# Changing a nanobody at its interface with a NifU-like protein

The target was a NifU-like protein from Panacagrimonas, involved in Fe-S cluster formation, and the sequence may cover just one domain of it.

Target sequence: MTANVGENGLGSNNPLGYPPQVWRRFIGTPRAGALEPAVGVSAAEVGSHAGKFRLRLECRLTDGRVSDARFRAWGCPYTIAVGSWLADWCLGRPVADLQVAPVAELRADLEIPEDRAHCWLMAQDVLRELHRHLT

Starting nanobody (VHH) sequence: EVQLVESGGGQVETGGSLRLSCQASGSGFTIDRYAWFRQRPGKEREFVATIKVESGTTTYGSSVKGRFTISRDNAKSTVYLQMNSLKPEDTAVYYCYAEYGHLASWGQGTQVTVSS

Structure prediction before any mutation:
């Protein structure tokens, strides 16, 4: 197991100044990747295809609940962390929960500042679009 | 968008040196900071070094301190990583990273292999 280099280490291991949960998700990227296409698997992608930023979220439904979720993201550490956070958040939830993005929880957990509001707006958009595809 | 292209990777013996380059291209951008990250086999991605373009201020990860140097050439929109005293533990894919405004871009990565 790799030691947490930001804890009691020499010098800063988060030199970009992001909140700890953002840094952890940016470095480790939990749930990054793609799902194999299959019945019950859908995806949504939002953002600029001209390369500024993108967020893709994929979910598998089993018995009306999200049984697996994966993300891919292109952008700053906040964008990547949002994707990772959403994929975790989706696990185990009924598909109806995806209609309303958990913006307050997301902003609190990732300490997203107001000048990065596009990050939680993308979360709202991608979940809305994913719900539409799954229903 | 800003595209980043790494070069200079390859195979080198323990104790050797390599210099990585990363050239930024695109239109309408001003880069605020460059960074290098790496992903060693079986490990999570790891911070290596960063440089603020305007001030030249640098910061290094603890595993590379004293051995690696980040630098930039603003006229060429290029960032470099000089890697000295290389160890087998430095074997990884090295990724260039740049921030510009509220946006960021990653390179595709370049492989560095340090043989014992």
């Amino acid at each position: 197991m790799t030691a947490n280099v930001g804890e009691n280490g020499l010098g800063s291991n988060n030199p970009l100044g992001y909140p700890p949960q953002v840094w952890r998700r940016f470095i480790g990227t939990p749930r990054a990747g793609a799902l194999e296409p299959a019945v019950g698997v859908s995806a949504a992608e939002v953002g600029s295809h001209a390369g500024k930023f993108r967020l893709r979220l994929e979910c598998r439904l089993t018995d009306g609940r999200v049984s697996d979720a994966r993300f891919r993201a292109w952008g700053c550490p906040y964008t990547i962390a949002v994707g990772s956070w959403l994929a975790d958040w989706c696990l185990g939830r009924p598909v109806a929960d995806l209609q309303v993005a958990p913006v307050a929880e997301l902003r609190a957990d990732l300490e997203i500042p107001e000048d990065r509001a596009h990050c939680w707006l993308m979360a709202q958009d991608v979940l809305r679009e994913l719900h539409r595809h799954l229903t | 968008e800003v595209q980043l292209v790494e070069s200079g990777g390859g195979q080198v013996e323990t104790g050797g040196s390599l210099r990585l380059s990363c050239q930024a291209s695109g239109s309408g951008f001003t880069i605020d900071r460059y960074a290098w990250f790496r992903q060693r086999p079986g490990k999570e991605r790891e911070f290596v070094a960063t440089i603020k373009v305007e001030s030249g201020t640098t910061t290094y990860g603890s595993s590379v301190k004293g051995r690696f140097t980040i630098s930039r050439d603003n006229a060429k929109s290029t960032v470099y990583l000089q890697m000295n005293s290389l160890k087998p533990e430095d074997t990884a894919v090295y990724y260039c990273y740049a921030e510009y405004g509220h946006l960021a871009s990653w390179g595709q990565g370049t492989q560095v292999t340090v043989s014992s």

Residues are numbered sequentially along each chain, without an antibody numbering scheme. Every structure and outcome here was computed, and none was measured in an assay.

In the starting model, the binder's framework residues F37, E44 and W106 lay against a helical stretch of the target containing W23, F26, I27 and G28. Binder residues R33, F47, T50, T59 and Y97 gathered around the target's loop residues P15 and L16. CDR3 also reached target residues Y18, K52, F53, C76 and R116.

Each mutant was made from, and compared with, the best design so far, called the incumbent.

## L103H

The binder's L103, in CDR3, rested against the target's K52 and F53. Changing it to histidine left the predicted hold on the target tighter, and this mutant became the incumbent.

H103 kept the K52 contact but lost F53, while the binder's W106 gained a hydrogen bond to the backbone of target G75. A flat, polar ring may suit the lysine better than leucine did, or the benefit may have come from a small shift that let W106 make its bond.

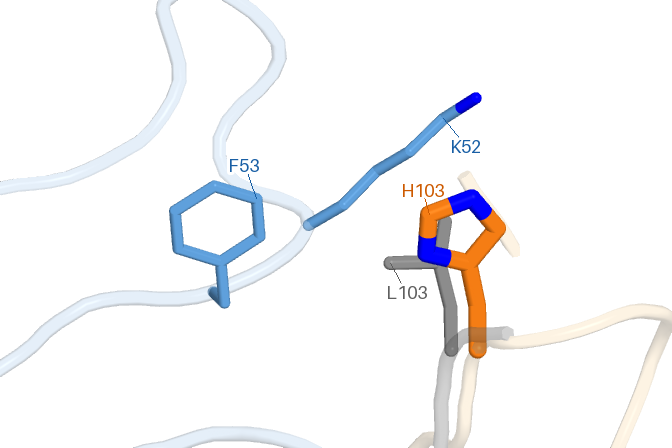
L103H with target K52 and F53; in the close-ups, the old side chain is gray, the new one orange and the target's residues blue. These views use one predicted model apiece and draw its polar contacts as dashes; the text follows the consensus of the predictions, so the two can differ.

## Y97L/E99H

In CDR3, the binder's Y97 touched target L16, and its E99 formed a hydrogen bond with target Y18. The call for Y97L/E99H was that predicted binding went sharply down.

The mutant could not be placed reliably on the target, so its contacts were unknown. It gave up both a broad aromatic surface and a carboxylate well suited to a tyrosine hydroxyl, and either loss could have mattered.

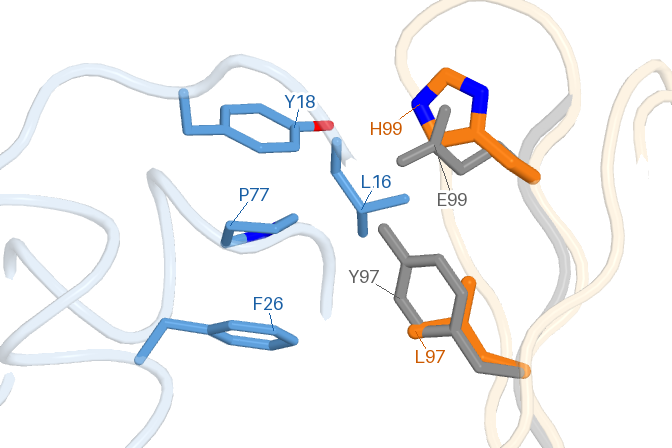
Y97L/E99H laid onto the earlier design's pose, with target L16, Y18, F26 and P77.

## T50S/Y97L

Binder residues T50, in CDR2, and Y97 both leaned on target L16. As modelled, T50S/Y97L was a large loss for binding.

No dependable binding mode emerged. Serine lacks threonine's methyl group and leucine is smaller than tyrosine, so the pair may have left L16 poorly covered.

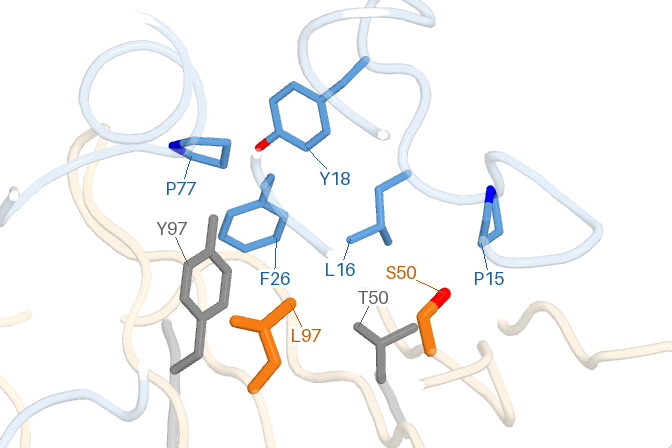
T50S/Y97L with target P15, L16, Y18, F26 and P77.

## H103R

The incumbent's H103 lay against target K52. Applied there, H103R disfavored predicted binding.

The mutant's position on the target was uncertain. Arginine would put a full positive charge beside the lysine and replace a compact ring with a flexible chain, both plausible costs.

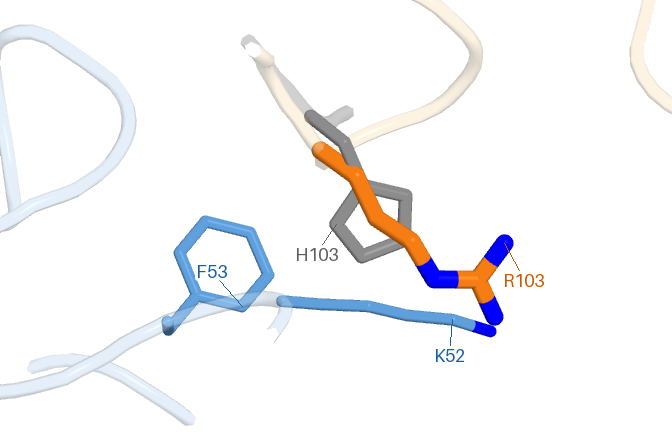
H103R with target K52 and F53.

## R33E/Y97L

The binder's R33, in CDR1, shared target L16 with Y97. R33E/Y97L left the computed hold far looser.

The model did not settle on a complex. Glutamate reverses the charge and offers a leucine less hydrocarbon than arginine does. However, Y97L had now appeared in each of several heavily penalized pairs, which cast suspicion on it without isolating it.

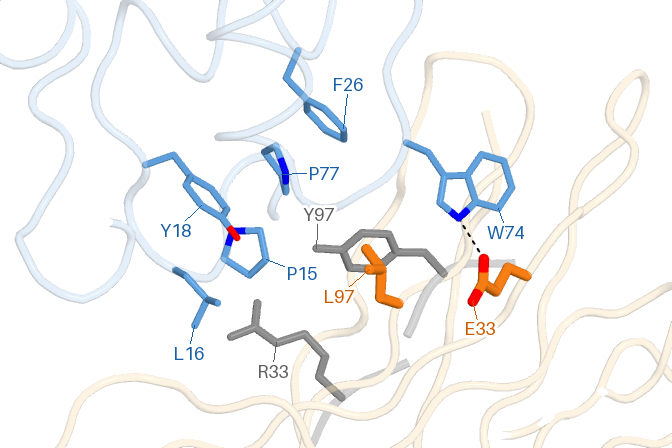
R33E/Y97L with target P15, L16, Y18, F26, W74 and P77.

## E99L

This mutant changed only the binder's E99, the hydrogen-bond partner of target Y18. The prediction had binding steeply down.

No trustworthy arrangement of the two proteins remained. Leucine is roughly as large as glutamate but its side chain cannot accept a hydrogen bond, suggesting that the position needed polar chemistry as well as bulk.

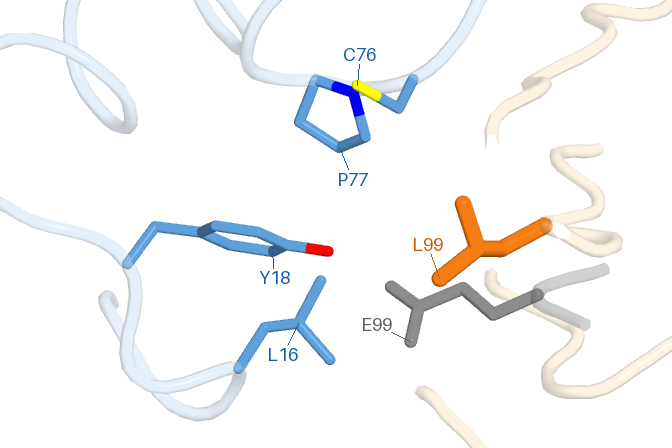
E99L with target L16, Y18, C76 and P77.

## R33M/A104I

Binder R33 touched target L16, while A104, in CDR3, sat against target C76. By the computation, R33M/A104I was a major loss for binding.

The docking was too uncertain to show new contacts. A branched isoleucine may not fit where an alanine methyl met the target, though removing the charge at position 33 could also have been responsible.

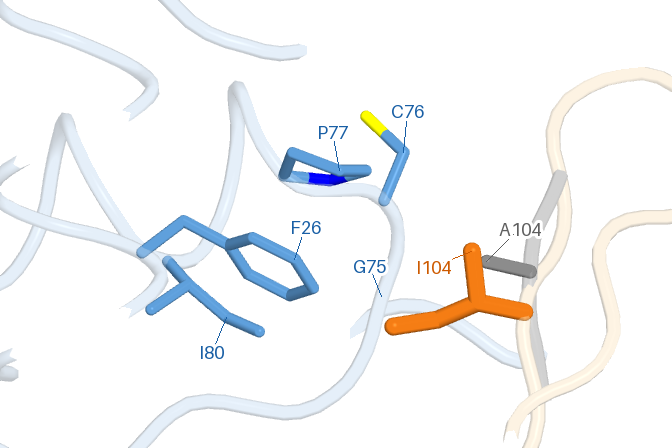
A104I with target F26, G75, C76, P77 and I80.

## E99K/A104L

These changes replaced the binder's contacts with target Y18 and C76, made by E99 and A104 respectively. Applied to the incumbent, they strongly disfavored modelled binding.

Again there was no credible complex to inspect. Lysine cannot stand in for a carboxylate as an acceptor, and leucine might crowd C76. Since changing E99 alone had already been costly, this pair said little about position 104.

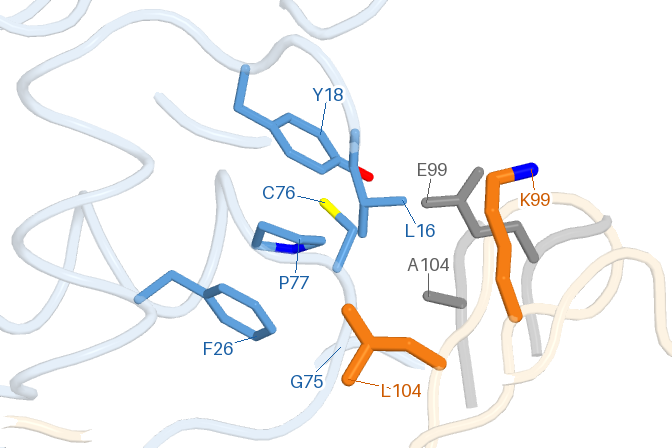
E99K/A104L with target L16, Y18, F26, G75, C76 and P77.

## T50I/T59P

In CDR2, the binder's T50 met target L16, and T59 met target P15. T50I/T59P left the expected hold looser.

The mutant's placement was unreliable. Isoleucine adds bulk, while proline restricts the backbone and removes its amide hydrogen. Either could have disturbed the surface that received the target's loop.

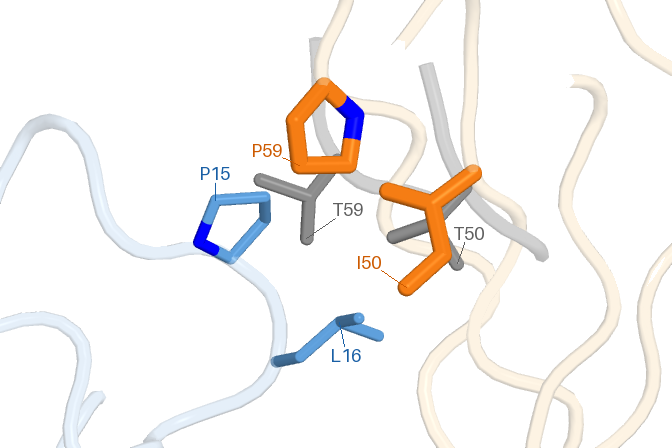
T50I/T59P with target P15 and L16.

## F29Y/H103Y

The binder's F29, in CDR1, had no consistent contact with the target, and H103 touched K52. The call for F29Y/H103Y was that predicted binding went far up, making this the new incumbent.

Y29 lay against target K52 and formed a hydrogen bond with it. Y103 spanned target K52, F53 and H118. The binder's R45 also gained contact with target F26, including a hydrogen bond to its backbone.

Tyrosine suits a lysine because its ring can cover the hydrocarbon stem and its hydroxyl can accept a bond from the charged tip. Both new residues made contacts, so neither could take sole credit.

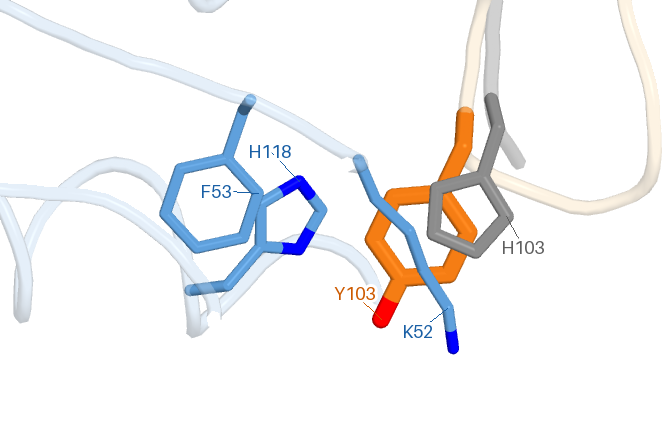
H103Y with target K52, F53 and H118.

## Y29S/Y103V

Binder Y29 bonded to target K52, and Y103 covered K52, F53 and H118. In the model, Y29S/Y103V amounted to a large loss for binding.

S29 made no lasting contact, V103 retained only K52, and the binder's E44 lost touch with target I27. Serine still has a hydroxyl, but probably lacked the reach to use it. Valine likewise seemed too short to span the patch.

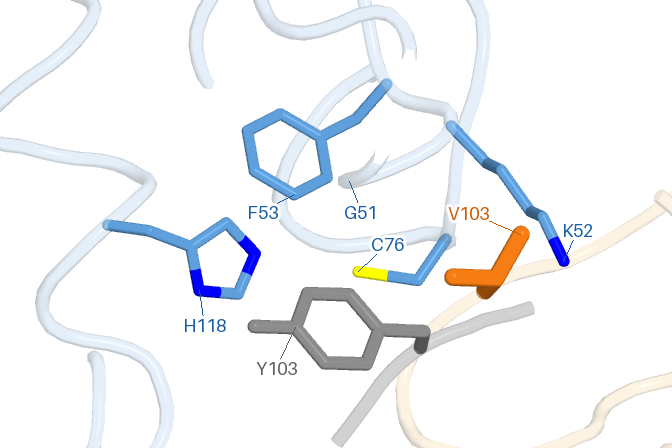
Y103V with target G51, K52, F53, C76 and H118.

## H102Y

The binder's H102, in CDR3, touched target D115 and R116 and formed a hydrogen bond with R116. Applied to the incumbent, H102Y heavily disfavored computed binding.

Y102 still touched both residues, but bonded to D115 instead. Elsewhere, binder E44, R45 and Y103 lost their packing against target I27, F26 and H118, respectively. The larger ring may have levered the binder out of position, showing how a new hydrogen bond can come with costs across the interface.

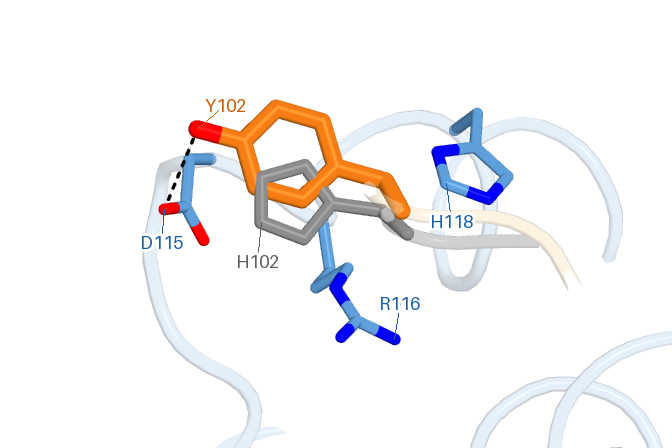
H102Y with target D115, R116 and H118.

## E54K

The binder's E54, in CDR2, had no regular partner on the target. E54K left the predicted hold about as it was, and the incumbent was retained.

K54 found no partner either. The charge reversal probably mattered little because the side chain lay outside the interface.

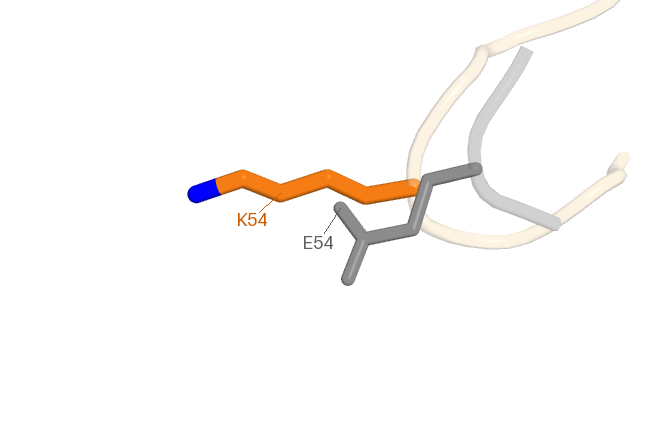
E54K, with no target residue close enough to be drawn.

## E99T

Binder E99 still made its hydrogen bond to target Y18 in this incumbent. With E99T, the verdict was that modelled binding went sharply down.

The complex could no longer be predicted with assurance. Threonine can form hydrogen bonds, but it is shorter and uncharged, so polarity alone appeared insufficient.

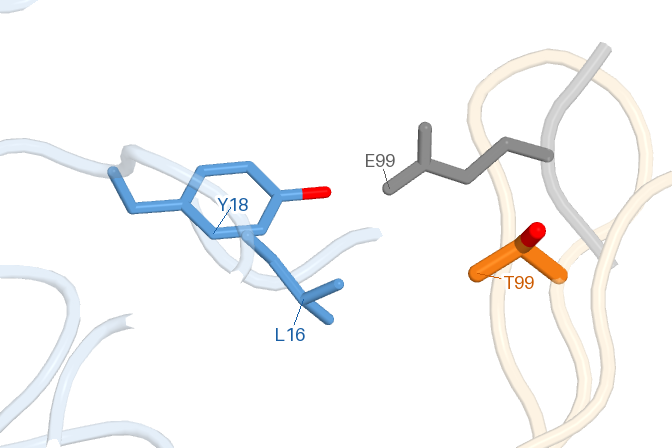
E99T with target L16 and Y18.

## T57S/H102P

The binder's T57, in CDR2, made no stable target contact, while H102 touched target D115 and R116 and bonded to the latter. T57S/H102P was a predicted gain for binding, and it became the incumbent.

S57 remained out of contact. P102 gave up D115 but rested against R116 and formed a hydrogen bond to it through the binder's backbone. Proline may have steadied CDR3 in a shape that presented its carbonyl well. That made it the likelier contributor, although the changes were not tested separately.

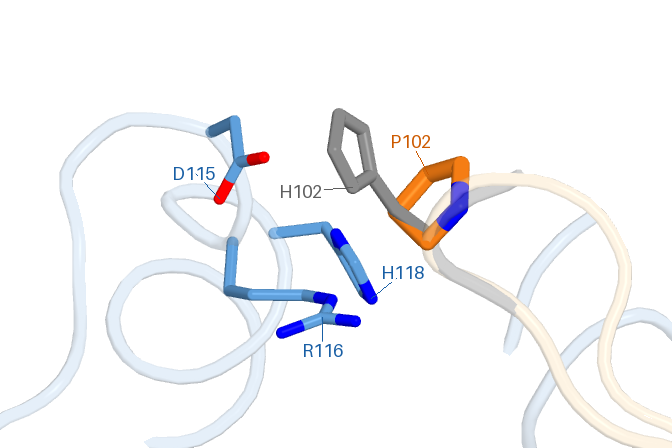
H102P with target D115, R116 and H118.

## Y29F/P102H

In the incumbent, binder Y29 lay against target K52, and P102 held target R116 through packing and a backbone hydrogen bond. Returning both to their starting identities disfavored predicted binding.

F29 slipped out of steady contact, and H102 touched D115 and R116 without the hydrogen bond. This fitted a role for the tyrosine hydroxyl, the proline or both.

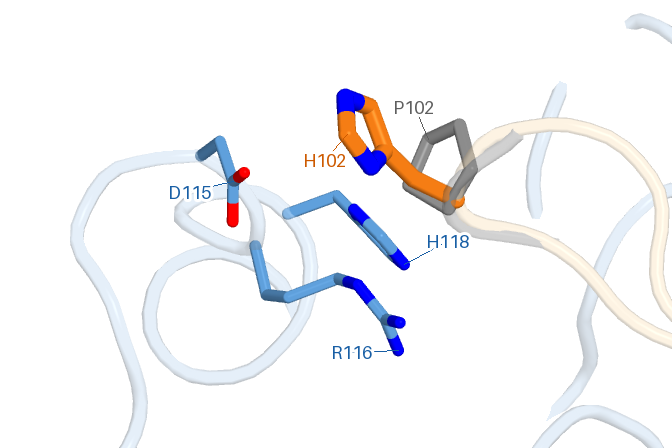
P102H with target D115, R116 and H118.

## E99H

Histidine replaced the binder's E99, the partner of target Y18, this time with no accompanying change. E99H left the computed hold much looser.

No reliable complex was obtained. Histidine can accept a hydrogen bond, but apparently could not reproduce glutamate's geometry or charge. This change alone might therefore have accounted for the earlier Y97L/E99H result.

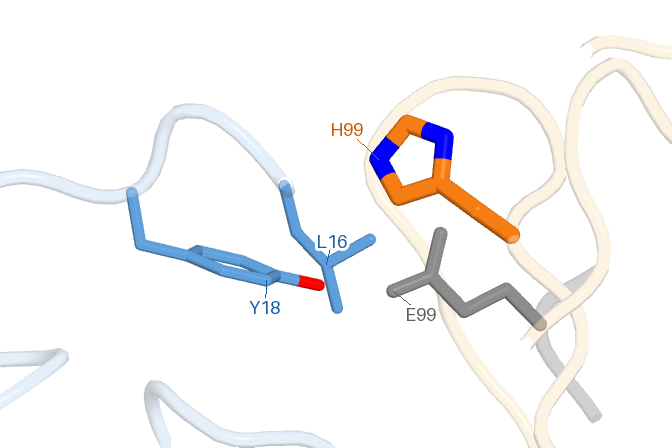
E99H with target L16 and Y18.

## The resulting design

The best design overall carried F29Y, T57S, H102P and L103Y, the last reached by way of histidine. Its interface was modelled with confidence, and its predicted binding was far better than that of the starting nanobody.

Final sequence: EVQLVESGGGQVETGGSLRLSCQASGSGYTIDRYAWFRQRPGKEREFVATIKVESGSTTYGSSVKGRFTISRDNAKSTVYLQMNSLKPEDTAVYYCYAEYGPYASWGQGTQVTVSS

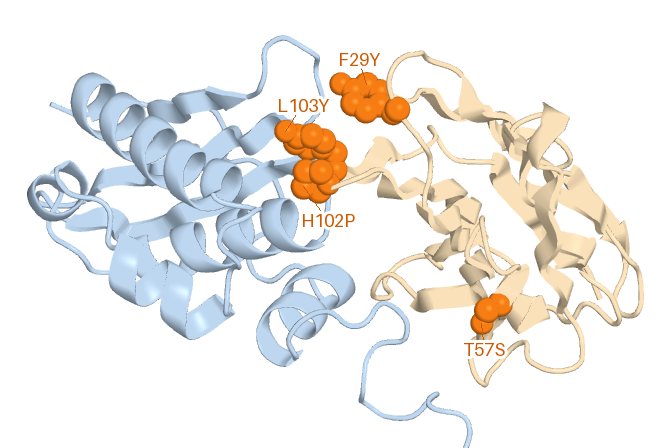
The whole final complex, with the target pale blue, the binder pale orange and the side chains that differ from the start as orange spheres.

## What this target wants from a binder

The predictions favored glutamate at binder position 99, facing target Y18. Leucine, threonine and histidine were each very costly alone, and lysine was so in a pair. Around target K52, they favored tyrosines at binder positions 29 and 103, with the latter extending to F53 and H118. Arginine at 103 fared worse, as did shortening both tyrosines together. Beside target R116, they favored proline at binder position 102, tested alongside T57S, and argued against a bulky tyrosine.

Binder R33, T50 and Y97 covered target L16, and the small A104 met C76. Keeping them, along with T59, was the favored course, though the evidence came only from paired changes. Framework residues F37, E44, R45, F47 and W106 supplied further packing and hydrogen bonds around target P15, W23, F26, I27, G28 and G75. They were never changed, so their importance was inferred from the models alone.